Sequence edits in a minibinder designed against GABA type A receptor associated protein like 1

The target is GABA type A receptor associated protein like 1.

Target sequence: LRSIMKFQYKEDHPFEYRKKEGEKIRKKYPDRVPVIVEKAPKARVPDLDKRKYLVPSDLTVGQFYFLIRKRIHLRPEDALFFFVNNTIPPTSATMGQLYEDNHEEDYFLYVAYSDESVYGK

Starting minibinder sequence: GYWALEELSLEEEPNGKVRIVISFESDKGKVFFLPQTLDKNSKKYKRLIKLLKNTGLLNKDGKVNVVLTEKQFKKFKKELEKILGKPIEIYDDQ

All structures and binding changes described here are computational predictions, not experimental observations.

The first candidate carries K60R, in a binder loop, and by the model is about as likely to bind as the starting design. K60 has no persistent contact with the target, whereas the arginine lies against target Y17 and forms a salt bridge with target E21. Binder K63 meanwhile loses its contact with target K50. The new contacts bring no net benefit, and the starting design remains the baseline.

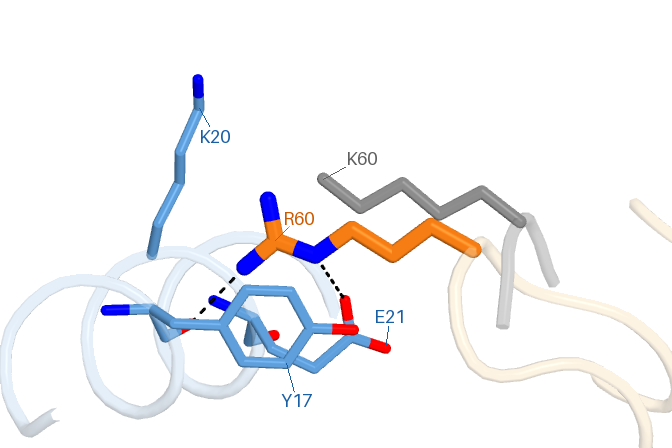
K60R near target Y17, K20 and E21, with the old side chain in gray, the new one in orange and target residues in blue. In every panel, a dashed line is a polar contact in that particular model; the text counts only contacts that most of the models share.

E25D, in the binder's second strand, is predicted to destabilize the complex severely. The glutamate forms a salt bridge with target K70. Aspartate has the same charge and is one carbon shorter, so reach may matter here, but the model cannot place this variant reliably and its contacts are unknown. The edit is discarded.

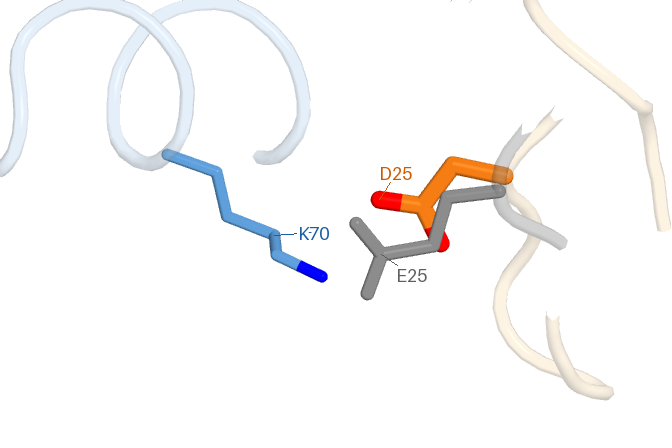
E25D beside target K70, with the variant laid onto the earlier design's pose.

Reversing a charge in the binder loop with K63E makes the design more likely to bind, by the model. The lysine sits against target K50, bringing like charges together, while the glutamate forms a salt bridge with target R51. Binder D61 also pairs with target K52, and binder K60 meets target Y17. An acid probably suits this run of basic target residues better than another base does. K63E enters the baseline.

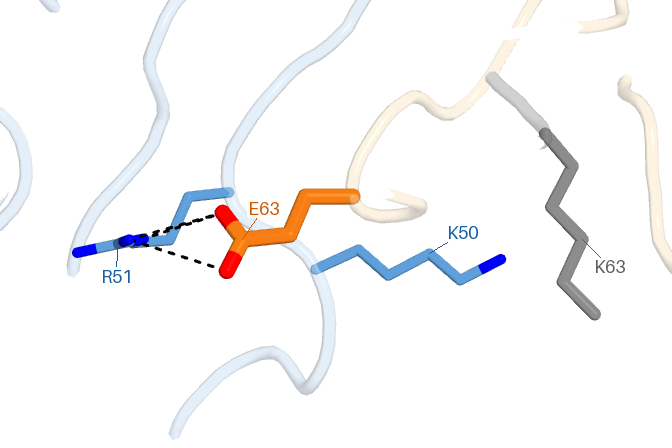
K63E with target K50 and R51, the old binder laid onto the new pose.

Shortening that acid with E63D leaves the predicted stability essentially unchanged. The aspartate rests against target K50 instead of pairing with target R51, and binder K60 loses target Y17. Negative charge near the basic patch seems to count for more than any particular salt bridge. The baseline keeps E63.

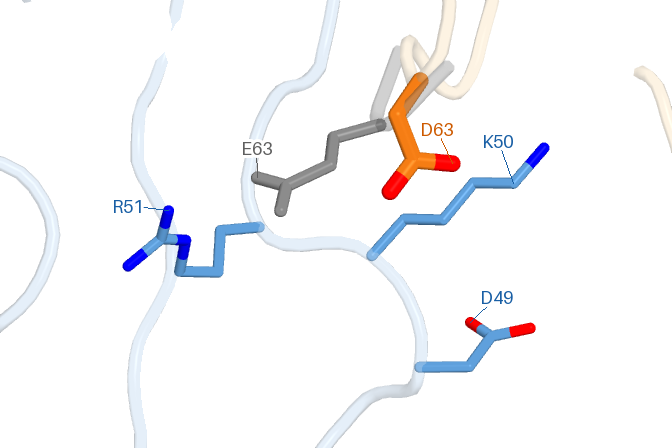
E63D near target D49, K50 and R51.

The next candidate, E25N/E63D, is less likely to bind, by the model. Binder N25 gives up the salt bridge to target K70 and finds no lasting replacement, although binder D93 now pairs with that lysine. Binder D63 turns to target K52. Because E63D alone is neutral, the loss most likely comes from position 25, and the pair is not retained.

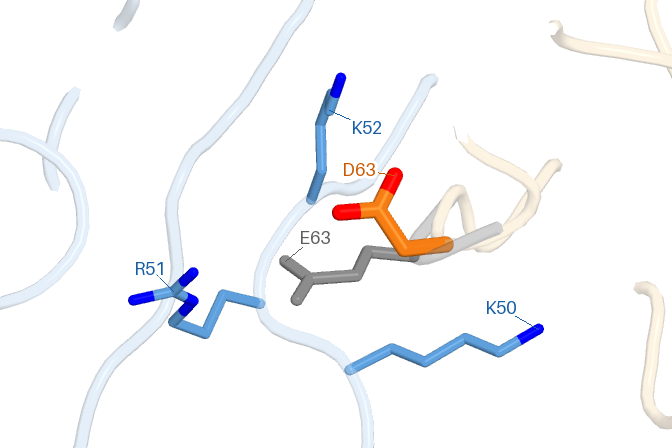
The E63D edit of E25N/E63D, with target K50, R51 and K52.

V64W, in the same loop as binder E63, is predicted to stabilize the complex. In the baseline the valine touches only target K52, but the tryptophan packs among target E21, I25, P34, K52, Y53, L54 and F108. These residues line a largely hydrophobic pocket, and the broad indole ring presumably buries surface that valine cannot reach. The gain comes despite the loss of the contacts from binder K60 to target Y17 and from binder D61 to target K52. The baseline now carries K63E/V64W.

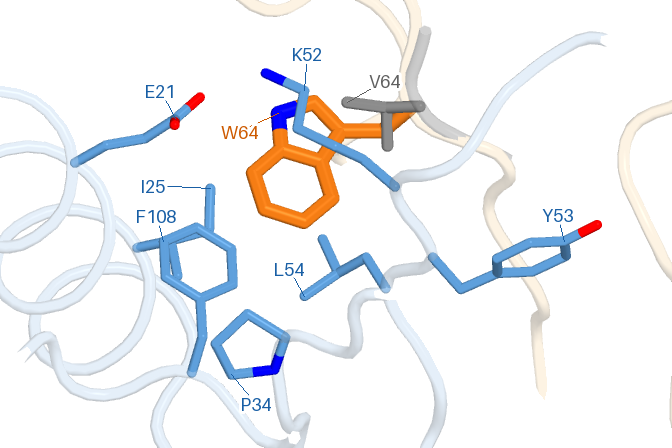
V64W among target E21, I25, P34, K52, Y53, L54 and F108.

With Y2I, in the binder's first strand, the model finds binding less likely. The tyrosine lies across target L59, Q63 and L67, and isoleucine keeps the first two but loses L67. A compact, branched side chain appears to cover this surface less well than an aromatic ring. Y2 stays.

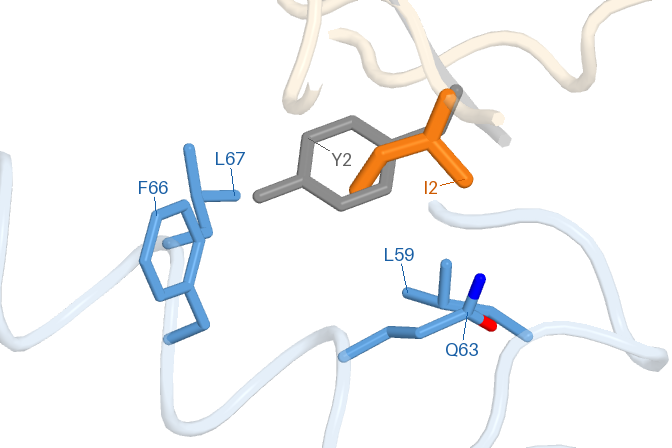
Y2I facing target L59, Q63, F66 and L67.

A large predicted destabilization follows T69Y, in the binder's fourth strand. Threonine and tyrosine both rest on target P56, so the bigger side chain acquires no new partner. Elsewhere, binder Q72 loses its hydrogen bond to target D31, binder N65 loses one to the backbone of target K50, and binder E63 leaves that same lysine. The ring may be too bulky for the site and shift the binder as a whole. The edit is dropped.

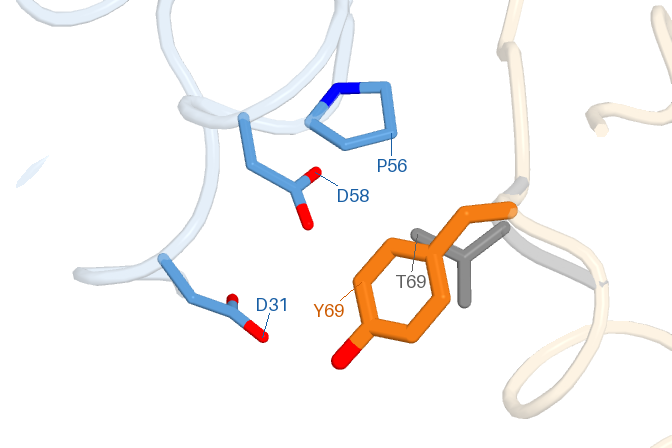
T69Y near target D31, P56 and D58.

Y2N returns to the first strand and is predicted to destabilize the complex. Of the tyrosine's partners, the asparagine keeps only target L59, losing Q63 and L67. A new salt bridge between binder D61 and target K24 does not make up the difference. As with isoleucine, reduced coverage is a plausible cause, and a small polar amide is a poor match for leucines. The baseline is unchanged.

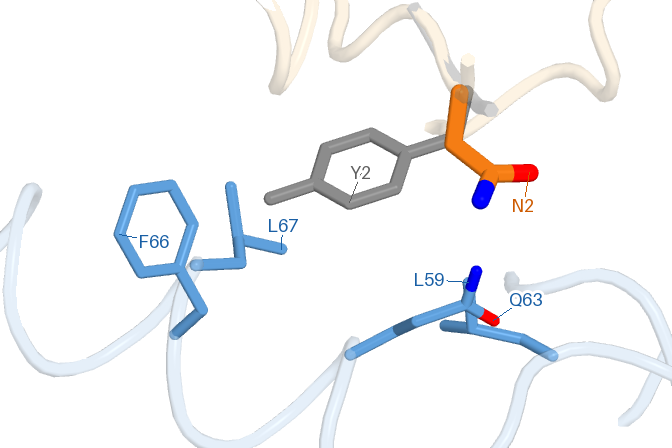
Y2N facing target L59, Q63, F66 and L67.

The conservative edit V67L, in the fourth strand, yields a candidate that is less likely to bind, by the model. The backbone hydrogen bond to target L54 survives, but the side chain trades target V55 and P56 for target L67. Binder E63 and N65 also lose interactions with target K50. Valine's branching close to the backbone favors a strand and probably fits this site more snugly, so it is kept.

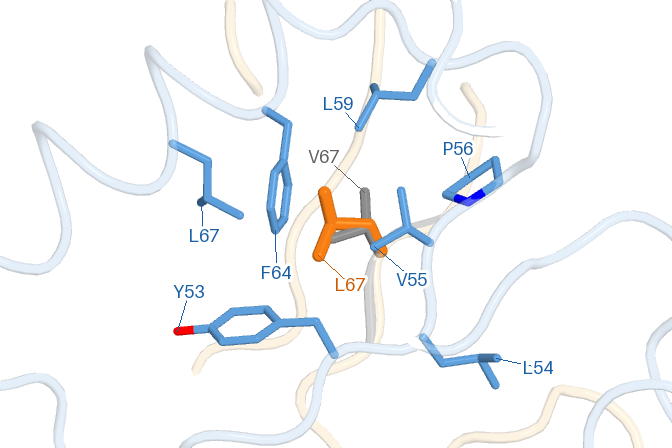
V67L among target Y53, L54, V55, P56, L59, F64 and L67.

Together, E25R/N65D are predicted to destabilize the complex. Binder R25 forfeits the salt bridge to target K70 and makes no stable contact. In the fourth strand, binder D65 preserves the main-chain pairing with target K52 and L54 and turns a hydrogen bond to target R71 into a salt bridge, but loses the asparagine's additional hydrogen bonds to the backbone of target K50 and K52. Either edit could be responsible, and neither is carried forward.

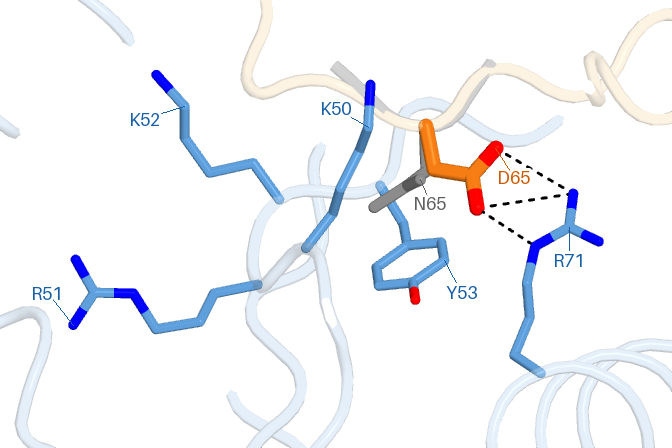
The N65D edit of E25R/N65D, with target K50, R51, K52, Y53 and R71.

E25Y makes the design neither more nor less likely to bind, by the model. In place of the salt bridge, the tyrosine lies on target L67 and K70 and hydrogen bonds to the backbone of L67. Binder Y2 shifts from target L67 toward P56 and D58, while binder E6 and Q72 lose their links to target R71 and D31. Negative charge is thus apparently dispensable at position 25, provided the side chain still engages the target helix. The baseline retains E25.

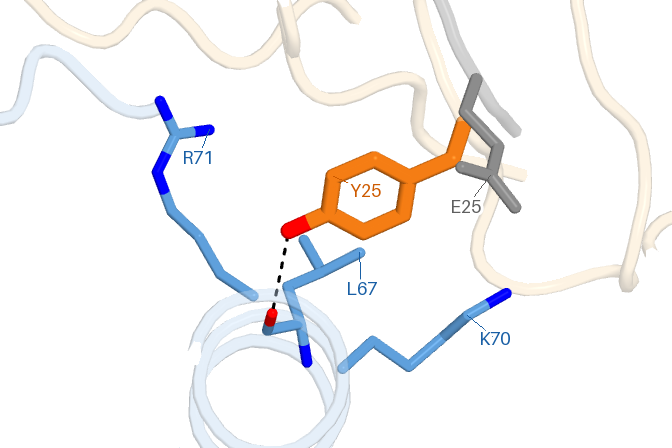
E25Y beside target L67, K70 and R71.

For Y2M/L68Q, the prediction is a less stable complex. Binder M2 reaches the same target residues as the tyrosine, L59, Q63 and L67. Position 68, in the fourth strand, only grazes target R32 and P56 before and after, and binder N65 loses its hydrogen bond to the backbone of target K50. These contacts explain little. A preference for a ring at position 2 would agree with the earlier candidates, but L68Q may also contribute. Both edits are set aside.

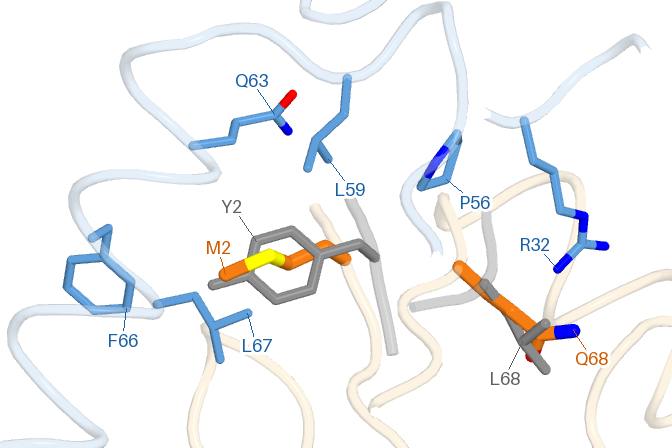
Y2M/L68Q with target R32, P56, L59, Q63, F66 and L67.

The candidate T55M/N65L is more likely to bind, by the model. Position 55, in the binder's first helix, hydrogen bonds through its backbone to target R32 with either side chain. Binder L65 keeps the main-chain pairing with target K52 and L54 and replaces the asparagine's side-chain hydrogen bonds with packing on target Y53 and R71. The neighboring loop adjusts, so that the backbone of binder G62 bonds to target K50, and binder E63 pairs with target K52 while coming close to the like charge of target E21. Leucine may suit the tyrosine ring and the aliphatic stem of the arginine, although the two edits cannot be credited separately. Both join the baseline.

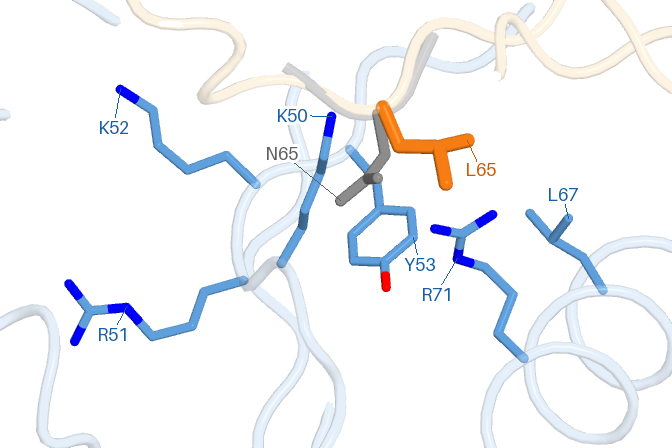
The N65L edit of T55M/N65L, with target K50, R51, K52, Y53, L67 and R71.

L57F, in the loop after the binder's first helix, is predicted to destabilize the complex sharply. Neither side chain makes sustained contact with the target, yet binder G62 loses its bond to target K50 and binder E63 its salt bridge to target K52. The effect is presumably indirect, with the larger ring perhaps disturbing the loop that presents binder W64. L57 is retained.

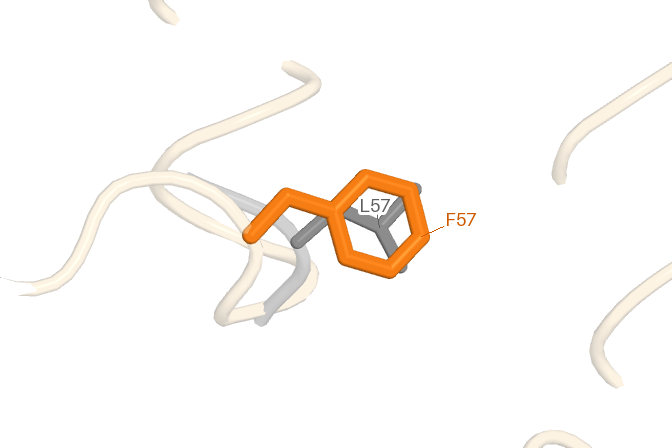
L57F, with no target residue close enough to be drawn.

By the model, K53Y/W64G is far less likely to bind. In the first helix, binder Y53 keeps the backbone hydrogen bond to target Y29 and adds contact with target K28. Binder G64 merely brushes target K50 and K52, leaving the tryptophan's pocket empty, and salt bridges from binder D61 to target K52 and binder E63 to target R51 do not compensate. Given the earlier gain from V64W, the vacant pocket is the likely cause, though K53Y is not tested alone. The baseline stands.

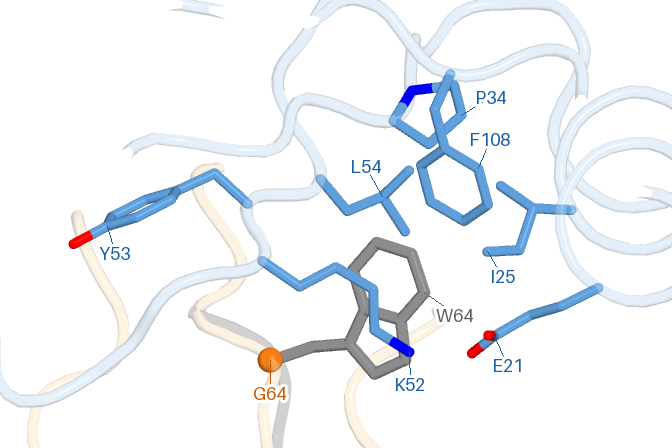
The W64G edit of K53Y/W64G, with target E21, I25, P34, K52, Y53, L54 and F108.

Adding an acid to the loop with G62E is predicted to destabilize the complex. The backbone hydrogen bond to target K50 persists, but the glutamate forms no salt bridge. The contacts offer no clear reason for the loss, and one possibility is that the loop needs a backbone shape that glycine adopts most easily. G62 remains.

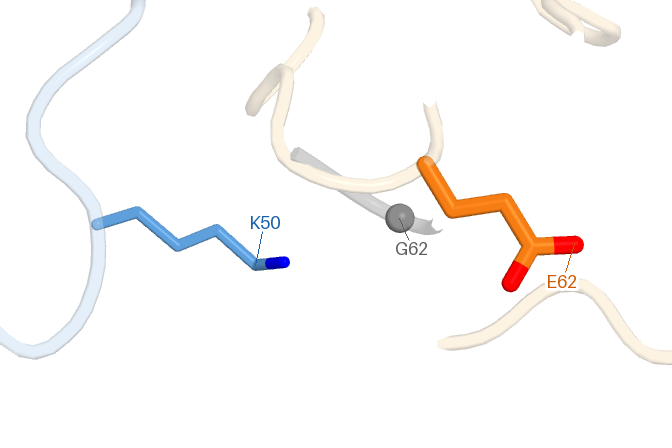
G62E next to target K50.

L65E, in the fourth strand, also leaves the design less likely to bind, by the model. The glutamate maintains the main-chain pairing and the contact with target Y53, touches target K50, and replaces packing on target R71 with a salt bridge. That ion pair may not repay the cost of stripping water from a charged group, which would also fit the result of the candidate containing N65D. The leucine is kept.

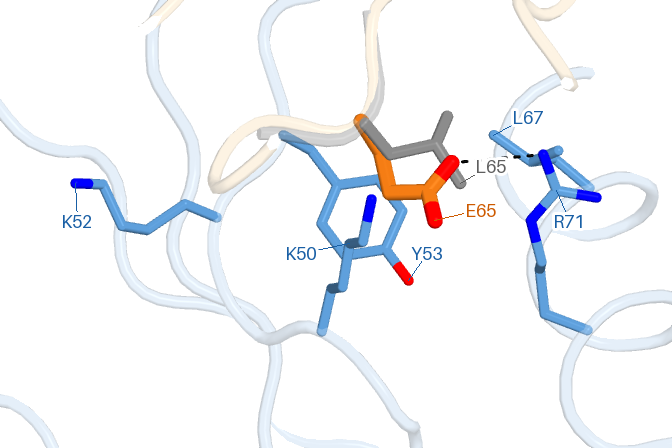
L65E with target K50, K52, Y53, L67 and R71.

The best design overall carries T55M/K63E/V64W/N65L. By the model it is far more likely to bind than the starting design, and its interface is predicted with confidence.

Final minibinder sequence: GYWALEELSLEEEPNGKVRIVISFESDKGKVFFLPQTLDKNSKKYKRLIKLLKNMGLLNKDGEWLVVLTEKQFKKFKKELEKILGKPIEIYDDQ

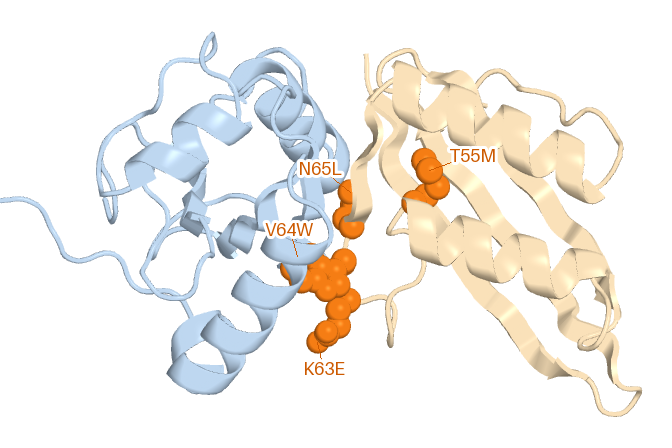
The final complex, with the target in pale blue, the binder in pale orange and side chains that differ from the start as orange spheres.

The predictions favor a binder whose strand pairs with the target backbone at K52 and L54, through binder positions 65 and 67, with hydrophobic side chains along it. Position 64 calls for a large aromatic residue, here tryptophan, to fill the pocket lined by target I25, P34, L54 and F108. Leucine is preferred to glutamate at 65, against target Y53 and R71, while valine at 67 and threonine at 69 fit around target P56. On the target helix, tyrosine at binder position 2 covers Q63, F66 and L67 along with nearby L59, and position 25 needs a side chain that reaches target K70, either glutamate or tyrosine. An acid at binder position 63 complements the basic stretch from target K50 to K52.

The predictions disfavor emptying the tryptophan pocket, smaller side chains at binder position 2, shortening E25, and added bulk at 67 or 69. They also favor leaving binder L57 and G62 alone, probably because these residues shape the loop that leads into the pocket. An extra salt bridge is not in itself enough to improve predicted binding to this target.